# Changing a nanobody against ribosomal protein eL31

The target is large ribosomal subunit protein eL31.

Target sequence: MAPAKKGGEKKKGRSAINEVVTREYTINIHKRIHGVGFKKRAPRALKEIRKFAMKEMGTPDVRIDTRLNKAVWAKGIRNVPYRIRVRLSRKRNEDEDSPNKLYTLVTYVPVTTFKGLQTVNVDEN

Starting nanobody, numbered sequentially along the chain: QVQLAETGGGLVQPGGARTLSCAASESVSSMLKIGWYRQAPGKPRELVAEIYKDGVLAYGDSLKGRFTISRDNAANTVNLQMNNLAPEDTALYYCNARVFRRGRLYDYWGQGTQVTVSS

Nothing here is measured at the bench: all structures and binding outcomes are computed predictions.

## Design 1: p.Arg101Glu

Binder Arg101, in CDR3, has no lasting contact with the target. With p.Arg101Glu, the nanobody is predicted to bind more tightly than the starting baseline, and the change is carried forward.

Glu101 makes no lasting contact either, but binder Tyr52 now reaches target Thr59, and binder Phe100 reaches target Met54. The target is rich in lysine and arginine, so reversing a positive charge may improve attraction at a distance.

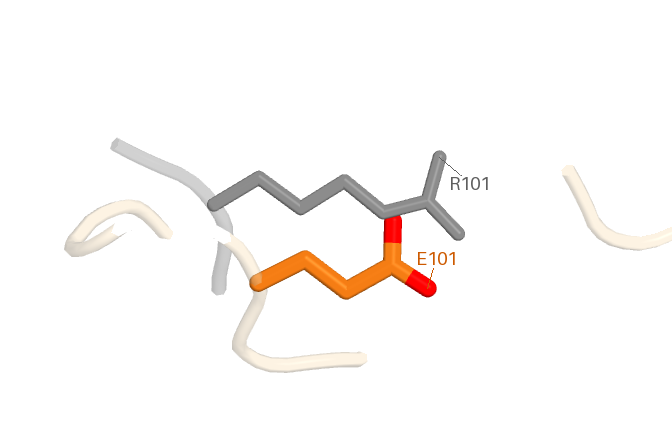
The p.Arg101Glu site, with the old side chain gray and the new one orange; target residues, blue in close-ups, are too distant to appear here. Each close-up shows one of several predicted models, with close polar atoms joined by dashes; a bond that most other predictions lack is treated as absent in the text.

## Design 2: p.Phe100Met

Binder Phe100, in CDR3, rests against Met54 and Lys55 of a target helix. In predicted binding, the p.Phe100Met variant greatly underperforms the baseline, which stands.

The variant cannot be placed reliably on the target. Methionine is hydrophobic, but its flexible chain probably cannot replace the broad, rigid face of a ring.

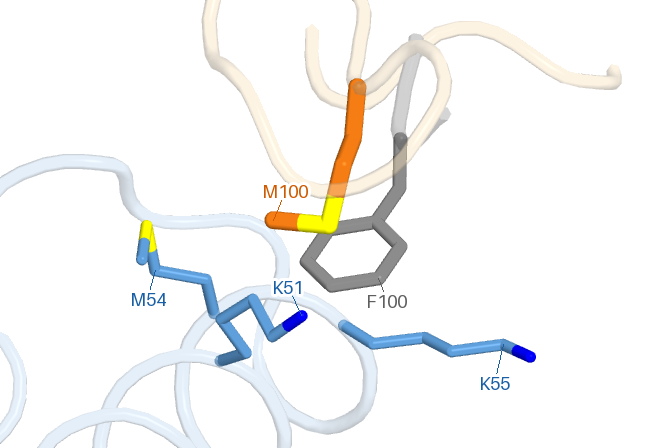
The p.Phe100Met change beside target Lys51, Met54 and Lys55.

## Design 3: p.Tyr52Phe

Binder Tyr52, in CDR2, touches target Thr59, Arg90 and Leu102. The prediction for p.Tyr52Phe is that it hurts binding badly, so tyrosine stays.

Phe52 keeps target Arg90 and Leu102 but loses Thr59, while binder Val56 picks up target Val21. Only a hydroxyl has been removed, which suggests that this partly polar site favors a ring with a polar tip.

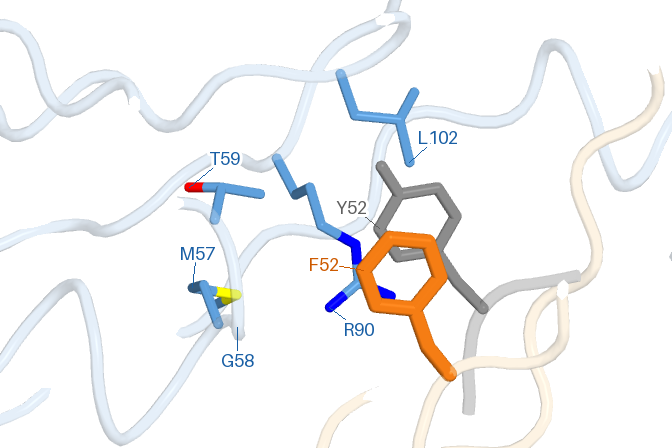
The p.Tyr52Phe change among target Met57, Gly58, Thr59, Arg90 and Leu102.

## Design 4: p.Tyr106Glu

Binder Tyr106, in CDR3, has no consistent partner on the target. With p.Tyr106Glu, the nanobody is a tighter predicted binder than the baseline. The new baseline carries p.Arg101Glu + p.Tyr106Glu.

Glu106 also lacks a direct partner. Elsewhere, binder Leu105 gains contact with target Thr59, and binder Asp61 no longer lies near the like charge of target Glu96. Added negative charge may again suit the basic target, though these small rearrangements could also contribute.

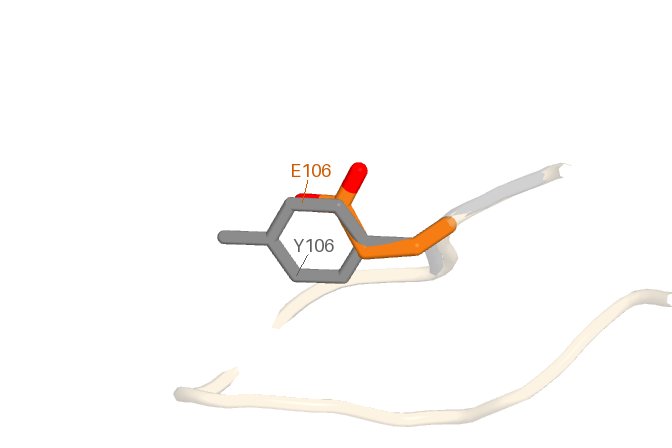
The p.Tyr106Glu site, with no target residue near enough to draw.

## Design 5: p.Leu57Val

Binder Leu57, in CDR2, lies against target Ile17, and its backbone hydrogen-bonds to that of target Asn18. The p.Leu57Val variant's modelled binding falls short of the baseline, and the change is dropped.

The binder shifts, leaving Val57 only grazing target Arg14 and Arg92. Binder Tyr59 loses target Ile17, and binder Asp61 loses its salt bridge to target Arg92. Valine, shorter and branched nearer the backbone, may be unable to hold the target loop in place.

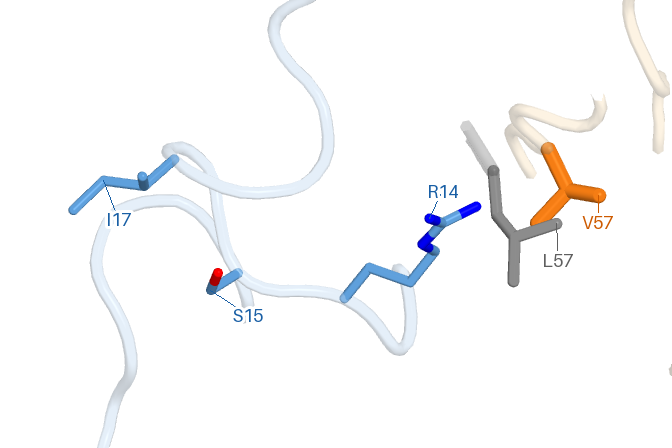
The p.Leu57Val change near target Arg14, Ser15 and Ile17.

## Design 6: p.Phe100Asp

In the current baseline, binder Phe100 lies across target Lys51, Met54 and Lys55. By prediction, p.Phe100Asp seems to hurt binding severely, and it is not kept.

No dependable bound arrangement emerges. An acid might look attractive beside lysines, but the ring probably uses their hydrocarbon stems and the methionine, a surface that small, charged aspartate cannot cover.

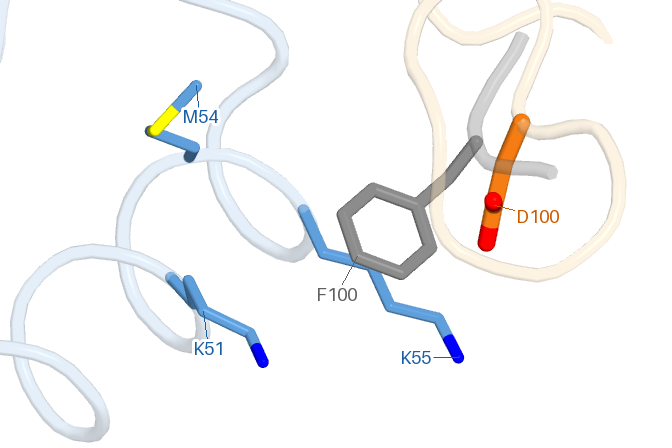
The p.Phe100Asp change with target Lys51, Met54 and Lys55.

## Design 7: p.Gly55Pro

Binder Gly55, in CDR2, just brushes target Ser15. With p.Gly55Pro, the nanobody is expected to bind far more loosely than the baseline, so glycine stays.

Pro55 has no persistent target contact, and losing so faint a touch does not explain the result. Glycine allows backbone angles that proline forbids, so the change may distort the turn next to binder Asp54.

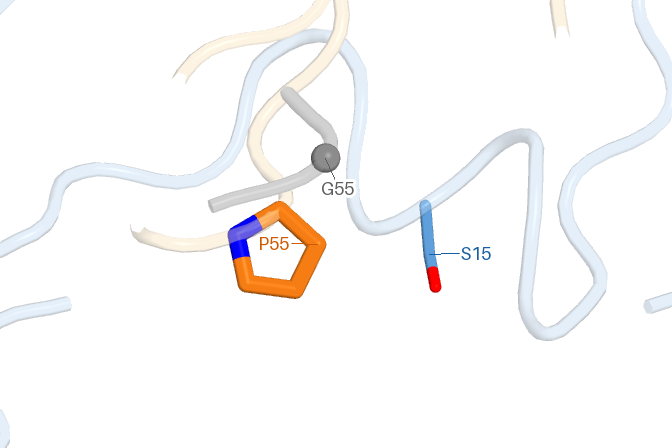
The p.Gly55Pro change next to target Ser15.

## Design 8: p.Ala58Thr

Binder Ala58, in CDR2, sits against target Lys101. The p.Ala58Thr variant's computed binding roughly parallels the baseline, which retains alanine.

Thr58 keeps that contact and adds target Leu102. There appears to be room for a slightly larger side chain, but an extra contact need not bring a benefit. The cost of partly burying a hydroxyl may offset it.

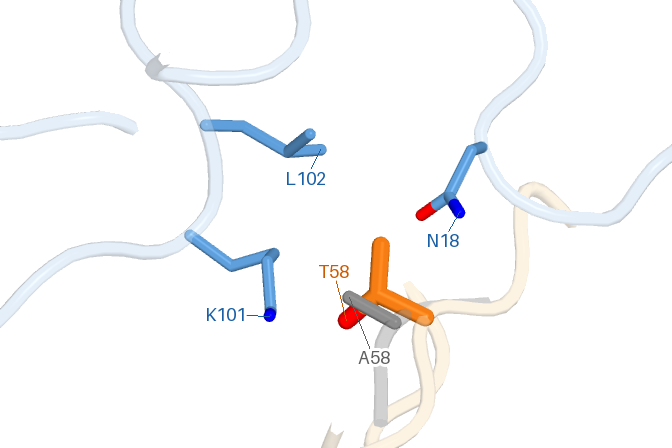
The p.Ala58Thr change with target Asn18, Lys101 and Leu102.

## Design 9: p.Arg98Gln

Binder Arg98, in CDR3, hydrogen-bonds to the backbone of target Gly58 and leans on target Pro60. The prediction for p.Arg98Gln is a large loss of binding, and the baseline holds.

The variant's position on the target is uncertain. Glutamine can donate hydrogen bonds, but it may lack the reach to make this one while also lying along the proline.

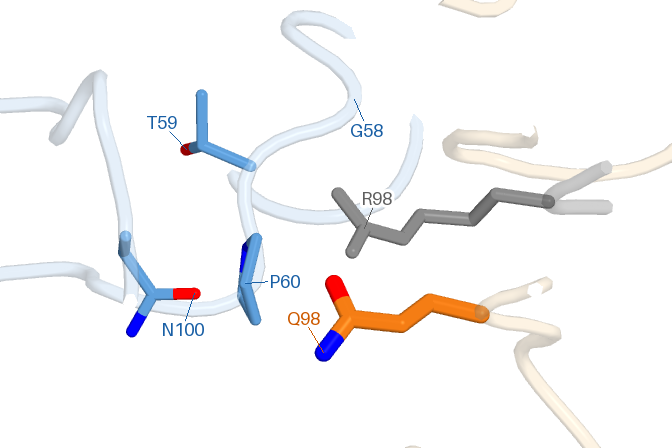
The p.Arg98Gln change beside target Gly58, Thr59, Pro60 and Asn100.

## Design 10: p.Tyr52Phe

Binder Tyr52 still contacts target Thr59, Arg90 and Leu102 in the baseline that now includes Glu106. On this background, p.Tyr52Phe gives a looser predicted binder than the baseline and is set aside.

This time Phe52 retains those contacts, while binder Asp61 comes close to the like-charged target Glu96. Losing target Thr59 therefore cannot explain both this result and design 3. The hydroxyl seems useful on either background, although the contacts do not show how.

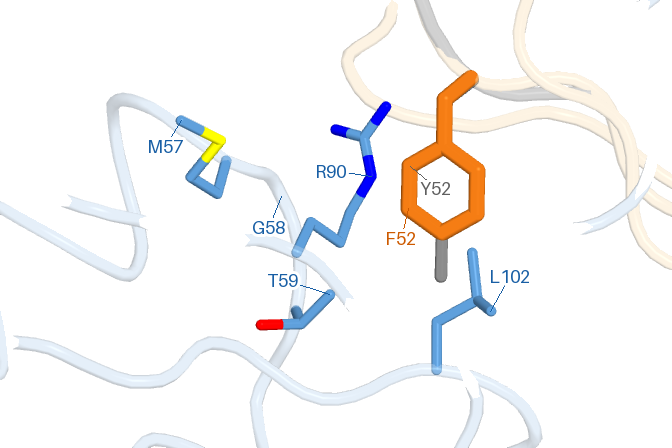
The p.Tyr52Phe change with target Met57, Gly58, Thr59, Arg90 and Leu102.

## Design 11: p.Arg98Phe

An aromatic ring now replaces binder Arg98, the partner of target Gly58 and Pro60. The p.Arg98Phe variant's predicted binding falls far below the baseline, so arginine remains.

Phe98 still meets target Pro60 but cannot form the hydrogen bond. Binder Leu32 gains target Lys55 and binder Tyr52 gains target Gly58, yet binder Leu57 and Tyr59 both lose target Ile17, and the backbone bond to target Asn18 disappears. Together with the glutamine result, this suggests that arginine's long reach to the target backbone helps seat the whole binder.

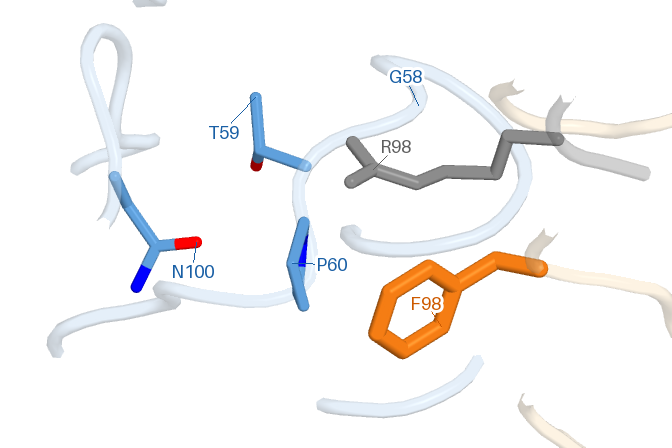
The p.Arg98Phe change beside target Gly58, Thr59, Pro60 and Asn100.

## Design 12: p.Leu105Tyr

Binder Leu105, in CDR3, nestles among target Met54, Thr59 and Pro60. As modelled, p.Leu105Tyr seems to harm binding greatly, and leucine is retained.

No trustworthy complex is predicted. The spot where the target helix gives way to a loop may be too confined for a long, flat ring with a polar end.

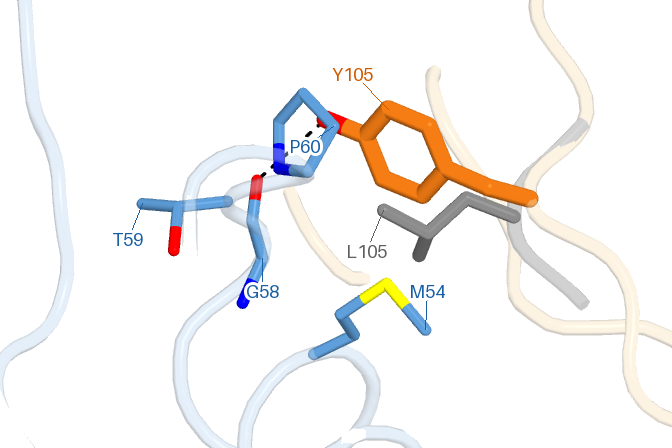
The p.Leu105Tyr change among target Met54, Gly58, Thr59 and Pro60.

## Design 13: p.Asp54Gln

Binder Asp54, in CDR2, forms a salt bridge with Arg90 on a target strand. With p.Asp54Gln, the nanobody is predicted to bind much more loosely than the baseline, which is unchanged.

The variant has no well-defined placement. Neutral glutamine cannot make a salt bridge, which is the likeliest cause, though its extra length may also disturb the CDR2 turn.

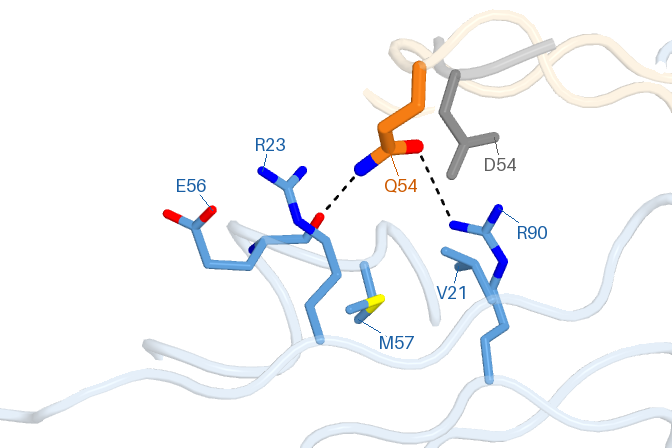
The p.Asp54Gln change near target Val21, Arg23, Glu56, Met57 and Arg90.

## Design 14: p.Phe100Met

Methionine again replaces binder Phe100, which touches target Lys51, Met54 and Lys55, now with Glu106 present in the binder. In computed binding, the p.Phe100Met variant trails the baseline by a wide margin and is discarded.

As in design 2, the bound geometry is unresolved. The added negative charge apparently cannot make up for the missing ring.

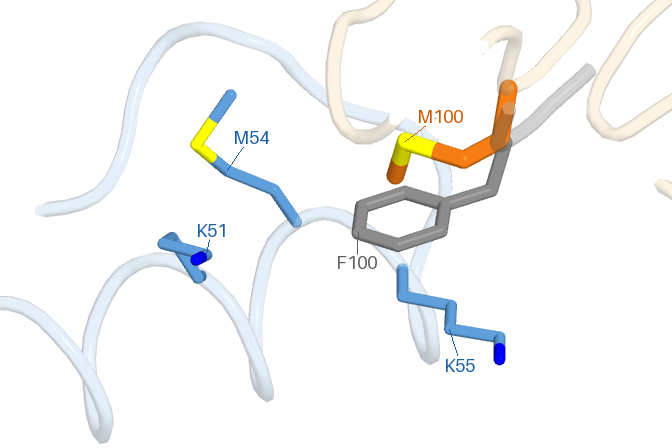
The p.Phe100Met change with target Lys51, Met54 and Lys55.

## Design 15: p.Leu32Asp

Binder Leu32, in CDR1, rests on target Gly58. The prediction for p.Leu32Asp is that it damages binding heavily, so the baseline stands.

The variant's contacts are too uncertain to read. Because glycine has no side chain, leucine lies against the target's main chain. A carboxylate there would probably shed water without finding a compensating partner.

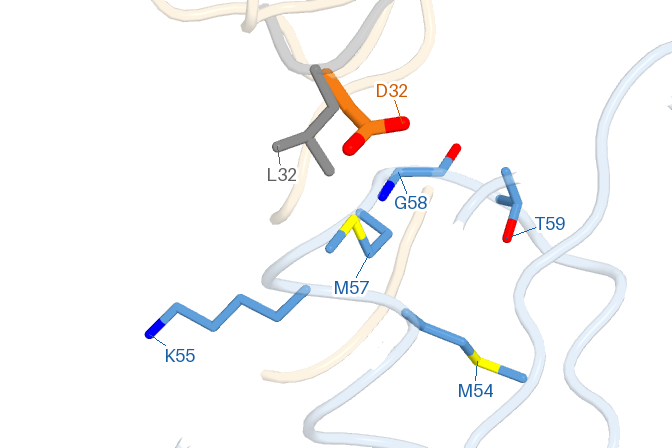
The p.Leu32Asp variant laid onto the earlier design's pose, with target Met54, Lys55, Met57, Gly58 and Thr59.

## Design 16: p.Phe100Glu

Glutamate takes the place of binder Phe100 opposite target Lys51, Met54 and Lys55. With p.Phe100Glu, the nanobody is a far looser predicted binder than the baseline, and phenylalanine stays.

No convincing binding mode appears. Glutamate reaches farther than aspartate, yet neither acid substitutes for the ring, and nor does methionine. The common explanation is probably the loss of a broad nonpolar face.

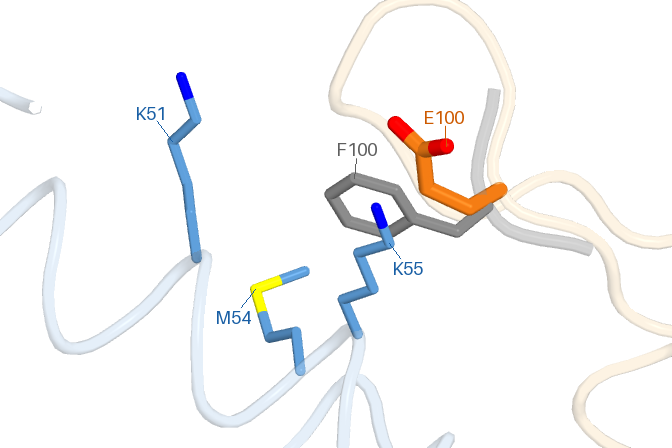
The p.Phe100Glu change beside target Lys51, Met54 and Lys55.

## Design 17: p.Leu105Pro

Proline replaces binder Leu105, which contacts target Met54, Thr59 and Pro60. The p.Leu105Pro variant's modelled binding greatly underperforms the baseline, and the change is not adopted.

Pro105 keeps target Met54 and Pro60, but both it and binder Tyr52 lose target Thr59. Binder Leu57 parts from target Ile17 and Asn18, while binder Leu32 and Val56 gain target Lys55 and Val21, respectively. Proline's shorter reach and constrained backbone may alter the fit enough to disturb CDR2 as well.

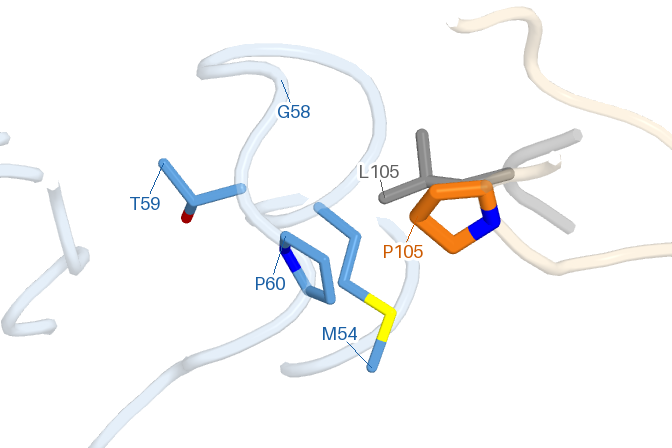
The p.Leu105Pro change among target Met54, Gly58, Thr59 and Pro60.

## Design 18: p.Leu105Gly

This change removes the side chain that binder Leu105 sets against target Met54, Thr59 and Pro60. By prediction, p.Leu105Gly seems to weaken binding sharply, and the baseline is kept.

The variant finds no reliable position on the target. Glycine presumably leaves a gap and loosens the loop. Alongside tyrosine and proline, it points to a site suited to leucine's size and shape.

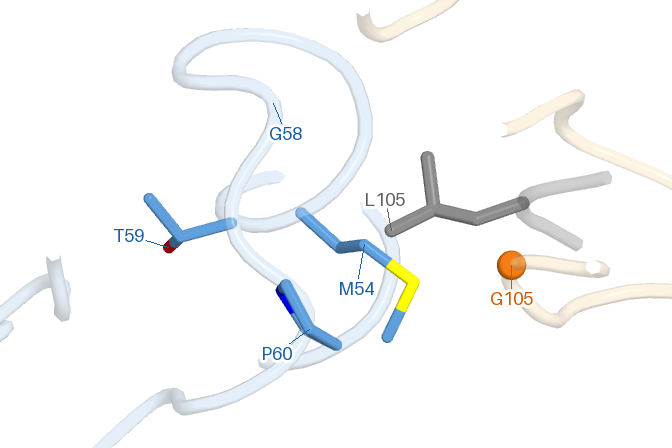
The p.Leu105Gly change with target Met54, Gly58, Thr59 and Pro60.

## The final design and what the target favors

The best design is p.Arg101Glu + p.Tyr106Glu, from design 4. It is predicted to bind far better than the starting nanobody, and its interface is modelled with confidence.

Final sequence: QVQLAETGGGLVQPGGARTLSCAASESVSSMLKIGWYRQAPGKPRELVAEIYKDGVLAYGDSLKGRFTISRDNAANTVNLQMNNLAPEDTALYYCNARVFERGRLEDYWGQGTQVTVSS

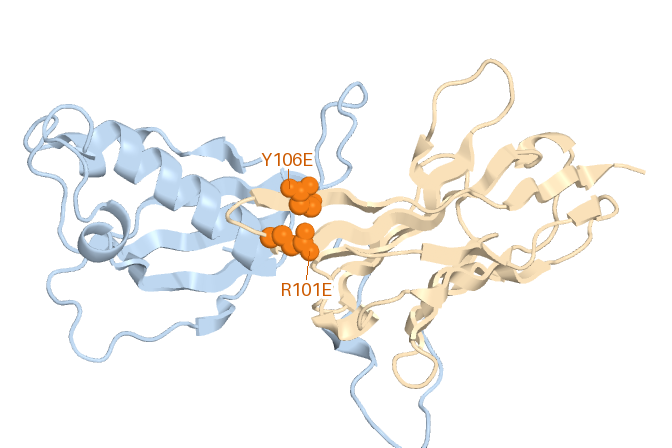
The whole final complex, with the target pale blue, the binder pale orange and the changed side chains, Glu101 and Glu106, as orange spheres.

In the binder's CDR3, the predictions favor an aromatic Phe100 against target Lys51, Met54 and Lys55, a medium-sized aliphatic Leu105 against target Met54, Thr59 and Pro60, and a long hydrogen-bond donor, Arg98, reaching the backbone of target Gly58. In CDR1, nonpolar Leu32 is preferred to an acid over that same glycine.

In CDR2, they favor Tyr52 with its hydroxyl, an acidic Asp54 paired with target Arg90, a flexible Gly55, and Leu57 along target Ile17 and Asn18. Binder position 58 accepts alanine or threonine. Binder Leu47, Val56, Tyr59 and Asp61 also contact the target, the last through salt bridges to target Arg92 and Lys101, but their alternatives are untested.

Both predicted gains come from glutamates just outside the contact surface, at binder positions 101 and 106, plausibly because the target is so basic. The predictions therefore favor adding negative charge at that margin while preserving the contacting core. They disfavor acids in place of Leu32 or Phe100, proline at binder positions 55 or 105, and even conservative-looking swaps of Tyr52, Leu57 or Phe100.